# Swapping side chains on a minibinder for a Flavobacteriales oxidoreductase

The target, an NAD(P)H-dependent oxidoreductase from Flavobacteriales: MSNRKRTELEPDLIKALDDIKWSNHMVWIHPLWWVGLPALMKGFFDRAFLPGITFNHISTTKTIGLLKGRTARIITTGGDLSQEIYTTVFNDSGLLQLKTGILEYCGVEVTDTTFIGLMNNSSLEDRQNWLEEVQHYAIIDSKPHNVDIHTKNLSK

The starting design, an 86-residue minibinder: MSELLEKLAAALLRFALENEEGGGERAKIFVLDPEPNNRIVYIAFLKGDPEKLKKYLEEWIEENKDNELAKKSAEKALEIVKKYLS

Modelled complex:
Amino acid sequence: MSNRKRTELEPDLIKALDDIKWSNHMVWIHPLWWVGLPALMKGFFDRAFLPGITFNHISTTKTIGLLKGRTARIITTGGDLSQEIYTTVFNDSGLLQLKTGILEYCGVEVTDTTFIGLMNNSSLEDRQNWLEEVQHYAIIDSKPHNVDIHTKNLSK
Amino acid sequence: MSELLEKLAAALLRFALENEEGGGERAKIFVLDPEPNNRIVYIAFLKGDPEKLKKYLEEWIEENKDNELAKKSAEKALEIVKKYLS
């Protein structure tokens, strides 16, 4: 199977790959449909995450992730599915596919995952808590690399 | 810090806008770089319902009117939602 040239990809795929390659950290946000990725999201990976672009073969039995050095957070939403049922009945299978099968295979370190379940019947308090939680994640993710650090919480 | 929360609220707005209907038809890549040296990309594959997000933000502003950071963040996100609705 031959690698596609970048110039043969659609412009929006090229832009997405350029942004991903530019990044140090990615935040992936998607609904869980049929216990997996939406069709458009799966199609993005099928068309853009190709050998020679996001991973490569070193030998017939070894691959290397070309996105090594990057981290990711995954935020998955469920309309009528709770976190408990997703985990206990469906074994987090959509997360396993995205986190392990795709991102980690390409060298990305997934640092955090969050499932926001039961959105279709959520209360105002639930929505407030989720917004506060996501704002907190953004604060964590956006700490500058030029800040000395780390933080006192890490140093305890 | 408030600038960071505004960029996150914009990403959440896109998130909610993609969650309106089943089937998910749009890929959205957002480059939200709150610090140039952090190089953060938000990638959302969702449809949202801007009327629901608008209502949520309005309720959140009223309930958090004593928290200036939370209020300002939601007000900026609400401006973005209204722009999509107009």

The site centres on a target strand running from His25 to Pro31. The binder's second strand pairs with it through backbone hydrogen bonds, while the binder's side chains reach neighbouring helix residues such as the target's Asp19, Trp22 and Phe44. Every structure and outcome here is a computed prediction, not a laboratory measurement.

## Trial 1: K47V

Q: What happens when the binder's Lys47, on its second strand, becomes valine?

A: The design is predicted to bind better. Lys47 has no lasting contact with the target, whereas Val47 rests against the target's Trp33. Valine suits strands and offers a compact nonpolar surface to an aromatic ring, which may explain the gain. The binder's Leu13 also reaches the target's Leu131, and its Phe45 reaches His30. K47V is carried forward.

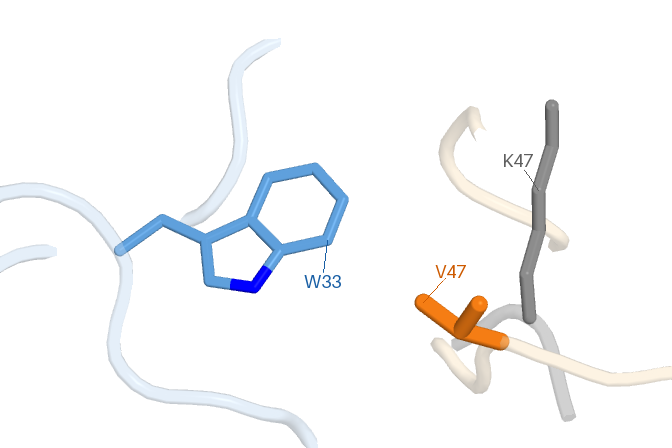
K47V beside the target's Trp33, with the old side chain gray, the new one orange and target residues blue. Throughout, dashed lines are the polar contacts of just the one model drawn; the text counts only contacts that most of the models share.

## Trial 2: Y42D

Q: How does aspartate fare in place of the binder's Tyr42, on the same strand?

A: It ranks far worse than the best design so far. Tyr42 lies against the target's Val27, and with aspartate the complex can no longer be modelled reliably. A short, charged side chain is probably poor cover for that nonpolar spot. Tyr42 stays.

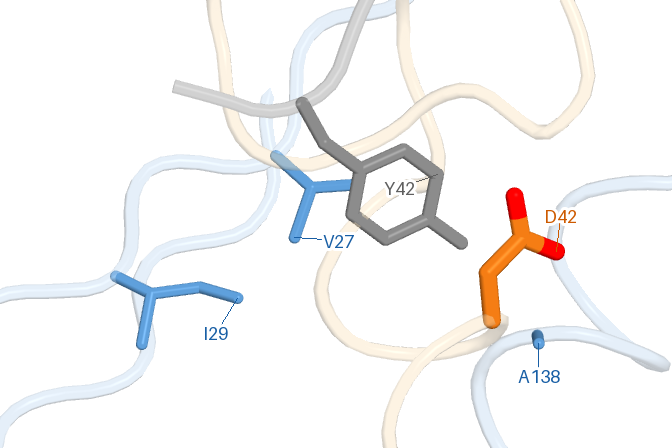
Y42D laid onto the earlier design's pose, with the target's Val27, Ile29 and Ala138.

## Trial 3: E25L/F30M

Q: What comes of leucine at the binder's loop position 25 and methionine at position 30, in its first strand?

A: The predicted effect is positive. Glu25 only grazes the target's Trp33, and Leu25 has no regular partner. Met30, however, meets the target's Ala16, where Phe30 made no consistent contact, and the binder's Leu13 adds Trp130. Flexible methionine may fit where a rigid ring cannot, but neither swap is tested alone. Both are kept.

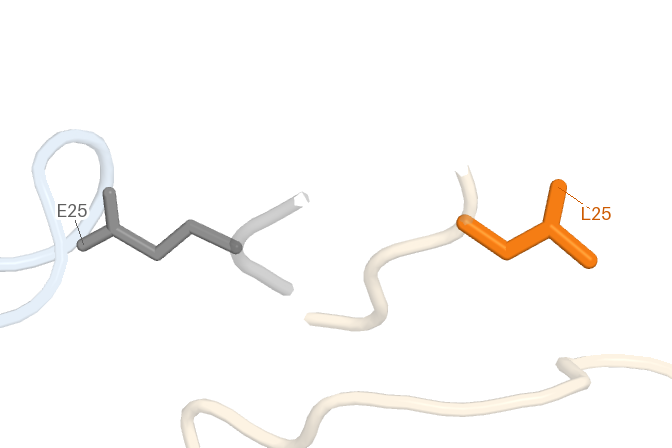
E25L with the old binder laid onto the new pose and no target residue near enough to draw.

## Trial 4: R39K

Q: What if the binder's Arg39, at the start of the second strand, becomes lysine?

A: The variant is predicted to bind far worse. Arg39 touches the target's Trp22, Ser23 and Asn24, hydrogen-bonds to the backbone of Trp22, and pairs its own backbone with Asn24 and His25. The lysine variant finds no dependable placement. Lysine keeps the charge but lacks arginine's broad hydrogen-bonding tip, which may matter in this particular design. The swap is dropped.

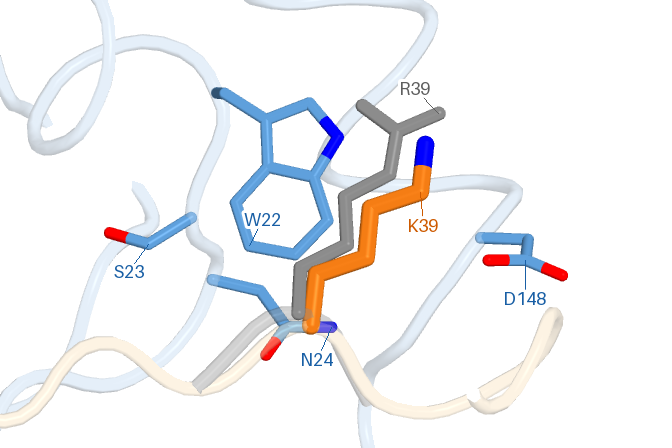
R39K with the target's Trp22, Ser23, Asn24 and Asp148.

## Trial 5: A10D

Q: What does aspartate do at Ala10, in the binder's first helix?

A: The predicted effect is strongly negative. Ala10 sits against the target's Gln135, and the variant's position on the target becomes uncertain. Extra bulk and charge may be hard to accommodate where helix meets helix. Alanine remains.

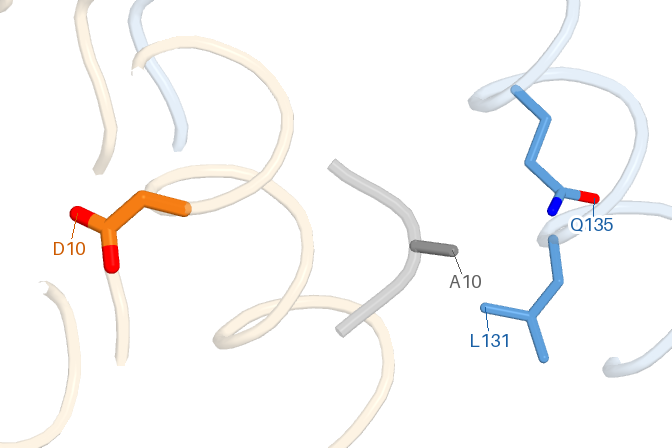
A10D laid onto the earlier design's pose, with the target's Leu131 and Gln135.

## Trial 6: E21D

Q: How does the design respond when the binder's loop residue Glu21 is shortened to aspartate?

A: It ranks far worse. Glu21 just brushes the target's Trp33, and Asp21 holds no contact. The binder settles differently: its Ile29 gains the target's Phe44 and its Val31 gains Ala16, while its Leu13 loses Trp130. Position 21's own contacts do not explain so large a drop. Glu21 is retained.

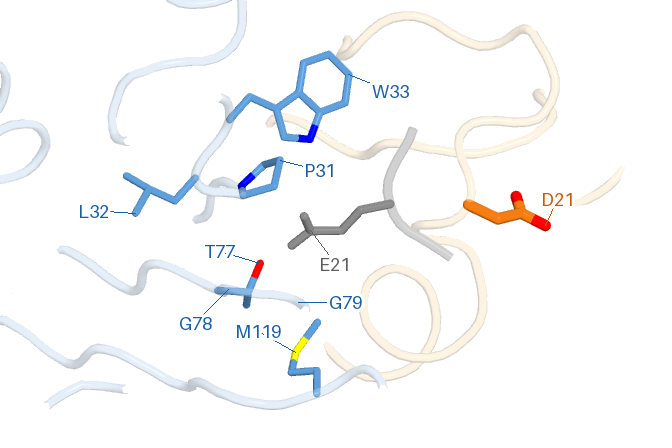
E21D with target residues including Pro31, Trp33 and Met119.

## Trial 7: A44I

Q: What follows from enlarging Ala44, in the binder's second strand, to isoleucine?

A: Predicted binding is far worse. Ile44 presses on the target's Ile29, which alanine scarcely reaches, but the binder moves. Its Leu25 picks up the target's Trp33, Pro38 and Leu40, while its Leu13 loses Ile116 and Trp130 and its Arg39 loses side-chain contact with Asn24. The added bulk may act as a wedge, buying local contact at the helix's expense. Ala44 stays.

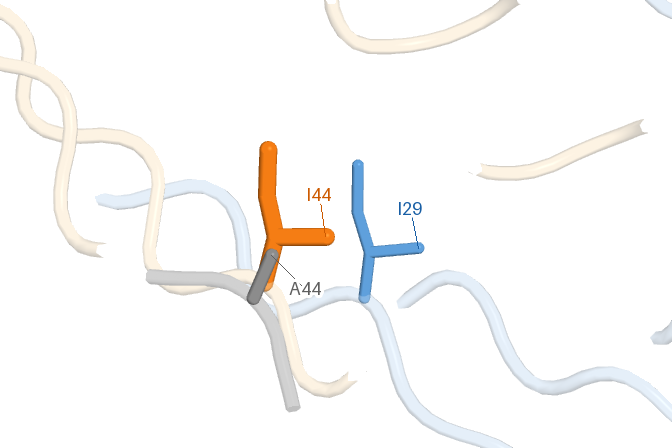
A44I next to the target's Ile29.

## Trial 8: D33W/R39K

Q: What happens when R39K is combined with tryptophan at the binder's Asp33, in the first strand?

A: The pair is predicted to bind far better. Asp33 only skims the target's Trp22, and the new tryptophan has no stable target contact. Lys39 gives up arginine's hydrogen bond to Trp22 and its contact with Ser23, but still touches Trp22 and Asn24 and preserves the backbone pairing. The binder's Lys28, Met30 and Leu32 gain the target's Trp33, Phe44 and Ala16, respectively.

R39K alone ranks far worse on the same parent, so D33W makes the difference when lysine is present, though it is never tried by itself. Its own contacts do not show why; perhaps it changes how the first strand sits. Both swaps join the best design so far.

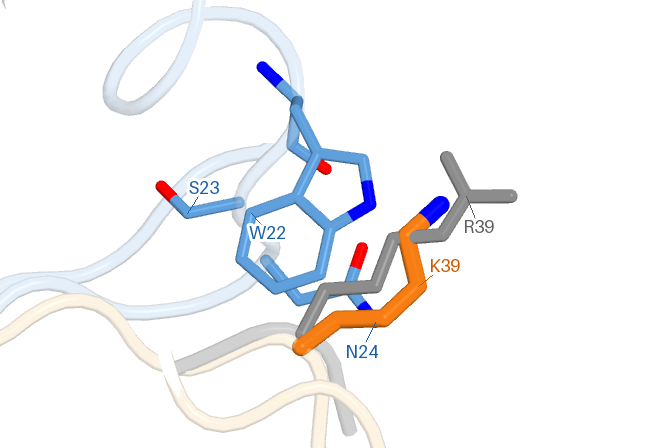
R39K with the target's Trp22, Ser23 and Asn24.

## Trial 9: R14I

Q: How does isoleucine do at Arg14, in the binder's first helix?

A: It ranks far worse. Arg14 leans on the target's Leu131, a contact Ile14 does not maintain. The binder repositions: its Leu5 trades the target's Ser142 for Gln135, its Leu8 and Leu12 gain Ala138 and Ile116, and its Glu6 loses Gln135 and Ile139. Arginine's long aliphatic stem may supply reach that branched isoleucine lacks. Arg14 is kept.

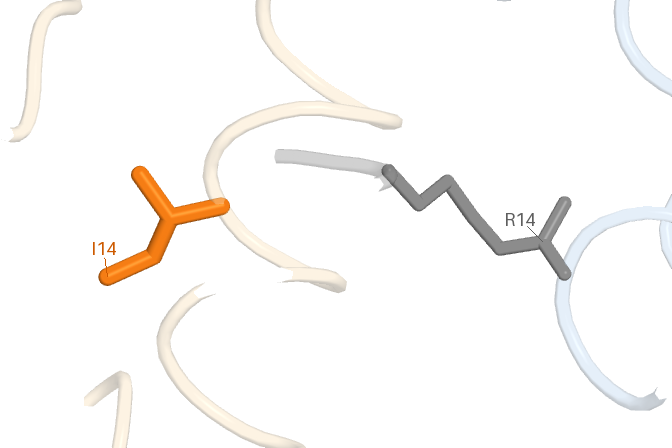
R14I with the old binder laid onto the new pose and no target residue within drawing range.

## Trial 10: I40K/F45T

Q: What is the effect of lysine at Ile40 and threonine at Phe45, both in the binder's second strand?

A: The predicted effect is heavily negative. Ile40 contacts the target's His25 and Asp141, while Phe45 nestles among Trp28, His30, Leu40, Met41 and Phe44 and pairs its backbone with Ile29. No trustworthy complex emerges for the variant. Threonine probably leaves that largely hydrophobic pocket underfilled, but the lysine could also contribute. Neither swap is adopted.

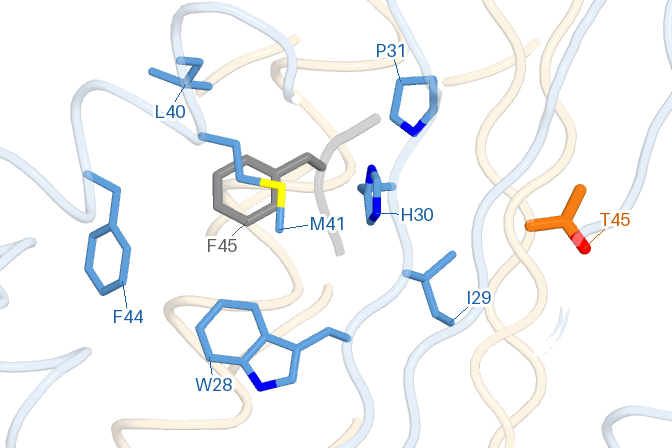
F45T laid onto the earlier design's pose, with target residues including Trp28, Leu40, Met41 and Phe44.

## Trial 11: L17E/K39L

Q: What about glutamate at the binder's first-helix Leu17, together with leucine at Lys39?

A: This design is predicted to bind much worse. Leu17 lies against the target's Met119, Arg127 and Trp130, and Lys39 against Trp22 and Asn24. The variant's docking is too uncertain to read. Glutamate may put charge on a mostly greasy patch, and leucine may suit the strand's polar end poorly; their effects cannot be separated. Both are discarded.

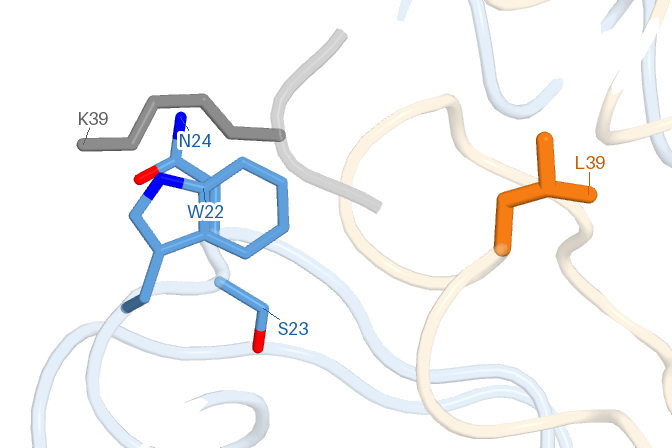
K39L laid onto the earlier design's pose, with the target's Trp22, Ser23 and Asn24.

## Trial 12: E6Y/A16H

Q: How do tyrosine at Glu6 and histidine at Ala16 fare in the binder's first helix?

A: They rank far worse. Glu6 touches the target's Gln135 and Ile139, but Tyr6 holds neither. Ala16 grazes the target's Met119, and His16 makes only glancing contact with Met119, Pro31 and Thr77. The binder's Val41 gains Ile20, yet its Leu5, Ala10 and Leu13 lose Ser142, Gln135 and Ile116, respectively. One or both rings may keep the helix from seating closely. The pair is set aside.

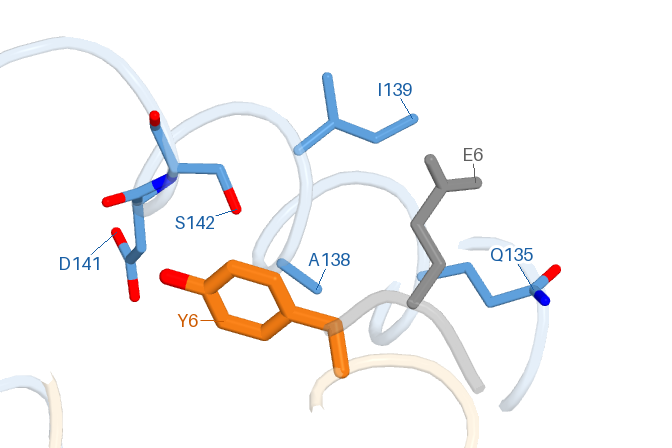
E6Y with target residues including Gln135, Ile139 and Ser142.

## Trial 13: I40V

Q: What happens when the binder's Ile40 is trimmed to valine?

A: The predicted effect is sharply negative. Val40 retains the target's His25 but loses Asp141. The binder's Ala9, Pro36 and Val41 also let go of the target's Val134, Trp22 and Asp19, respectively. Isoleucine's extra carbon seems to help span the gap between the target's strand and helix. Ile40 stays.

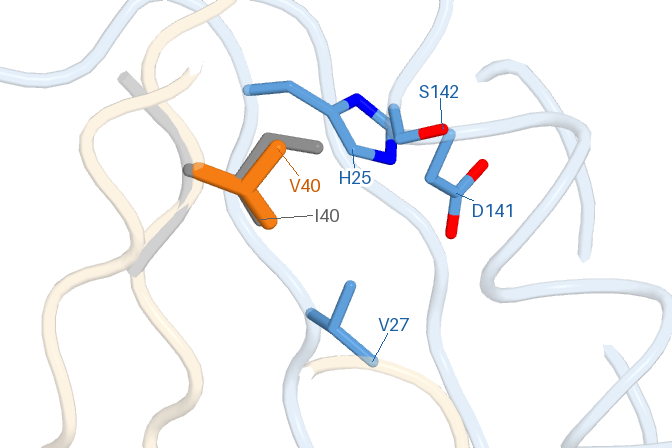
I40V with the target's His25, Val27, Asp141 and Ser142.

## Trial 14: E21L/E35K

Q: What results from leucine at the binder's loop Glu21 and lysine at its first-strand Glu35?

A: The variant ranks far worse. In the best design so far, Glu21 lightly brushes the target's Asn120 and Glu35 its Trp22. The variant cannot be placed with any certainty, which the loss of such faint contacts does not explain. A change in overall charge or loop shape is possible. Both glutamates remain.

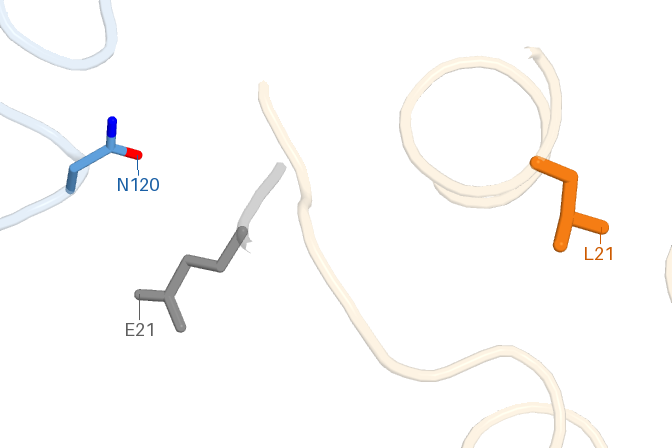
E21L laid onto the earlier design's pose, with the target's Asn120.

## Trial 15: E6Y/P34H

Q: How does E6Y do alongside histidine at Pro34, in the binder's first strand?

A: It is predicted to bind far worse. Tyr6 keeps the target's Gln135 but not Ile139. His34 preserves proline's contact with Trp22 and adds a hydrogen bond to Asp19, while the binder's Asn38 bonds to the backbone of Ser142 and its Lys39 gains Ser23. However, the binder's Ala9, Ala10 and Leu12 lose the target's Val134, Gln135 and Ile29, respectively. Both E6Y variants shed helix contacts, which casts suspicion on tyrosine without isolating it. Neither swap is kept.

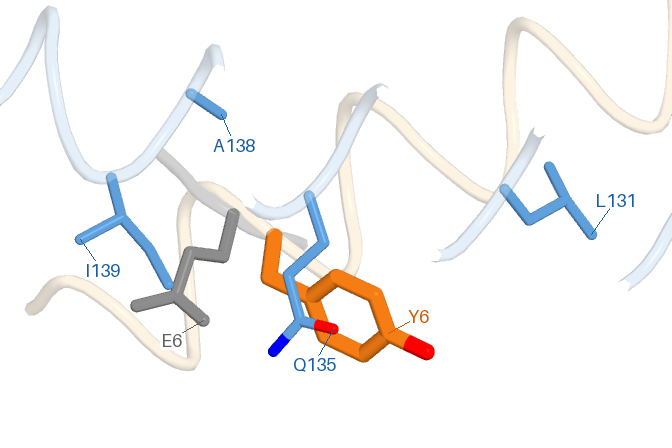
E6Y with the target's Leu131, Gln135, Ala138 and Ile139.

## Trial 16: L12V/L17V

Q: What if Leu12 and Leu17, in the binder's first helix, both become valine?

A: The design ranks far worse. Val12 loses leucine's contact with the target's Ile29, and Val17 keeps Met119 and Arg127 but loses Trp130. The binder's Leu5 and Leu13 also part from Ser142 and Ile116. Valine is shorter and less comfortable in helices, which could matter at either position. Both leucines stay.

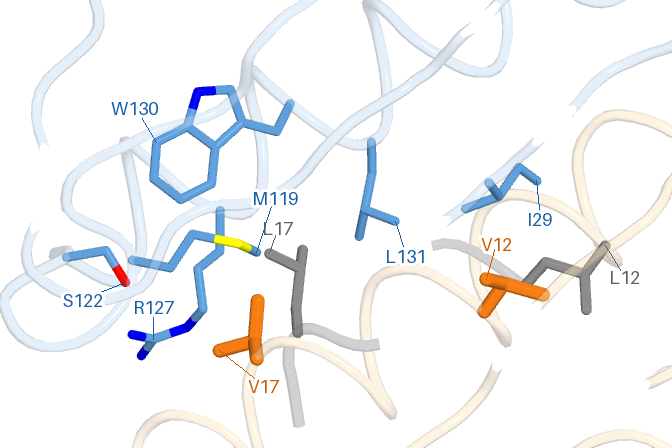
L12V/L17V with target residues including Ile29, Met119, Arg127 and Trp130.

## The final design

The overall best comes from trial 8 and carries E25L/F30M/D33W/R39K/K47V. It ranks far better than the start, and its interface is predicted with confidence.

Its sequence: MSELLEKLAAALLRFALENEEGGGLRAKIMVLWPEPNNKIVYIAFLVGDPEKLKKYLEEWIEENKDNELAKKSAEKALEIVKKYLS

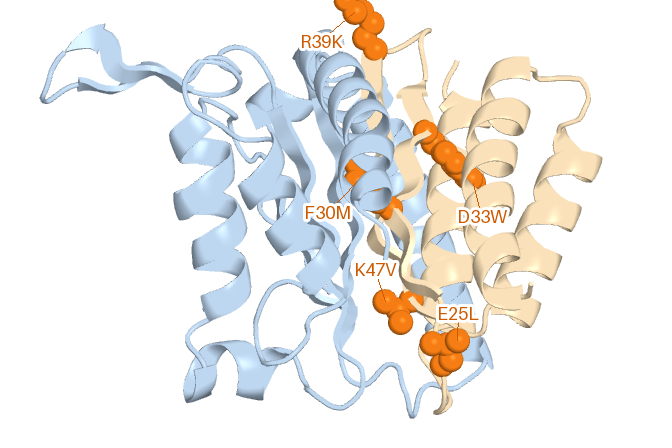
The final complex, with the target pale blue, the binder pale orange and side chains that differ from the start as orange spheres.

## What this target wants

The predictions favor a binder strand that pairs, through positions 39, 41 and 43, with the target's backbone from Asn24 to Ile29. Along it, they prefer isoleucine at 40, tyrosine over aspartate at 42, small alanine at 44 and valine at 47 against the target's Trp33. The binder's Phe45 fills the hydrophobic pocket, though it is never changed alone. Lysine at 39 is favored only in the company of D33W.

They also favor a helix seated closely against the target's Arg127 to Ser142 stretch, with a small residue at 10 and a long one at 14. Leucines at 12, 13 and 17 supply nonpolar contact, and Glu6 ranks above tyrosine in both combinations tried. On the first strand, the binder's Met30 and Leu32 cover the target's Phe44 and Ala16.

The predictions argue against charge at snug or nonpolar spots, shortening side chains that span a gap, and bulk that displaces the helix. Here, new contacts do not make up for an unseated helix, and even the mild E21D swap at the interface's edge carries a large predicted cost.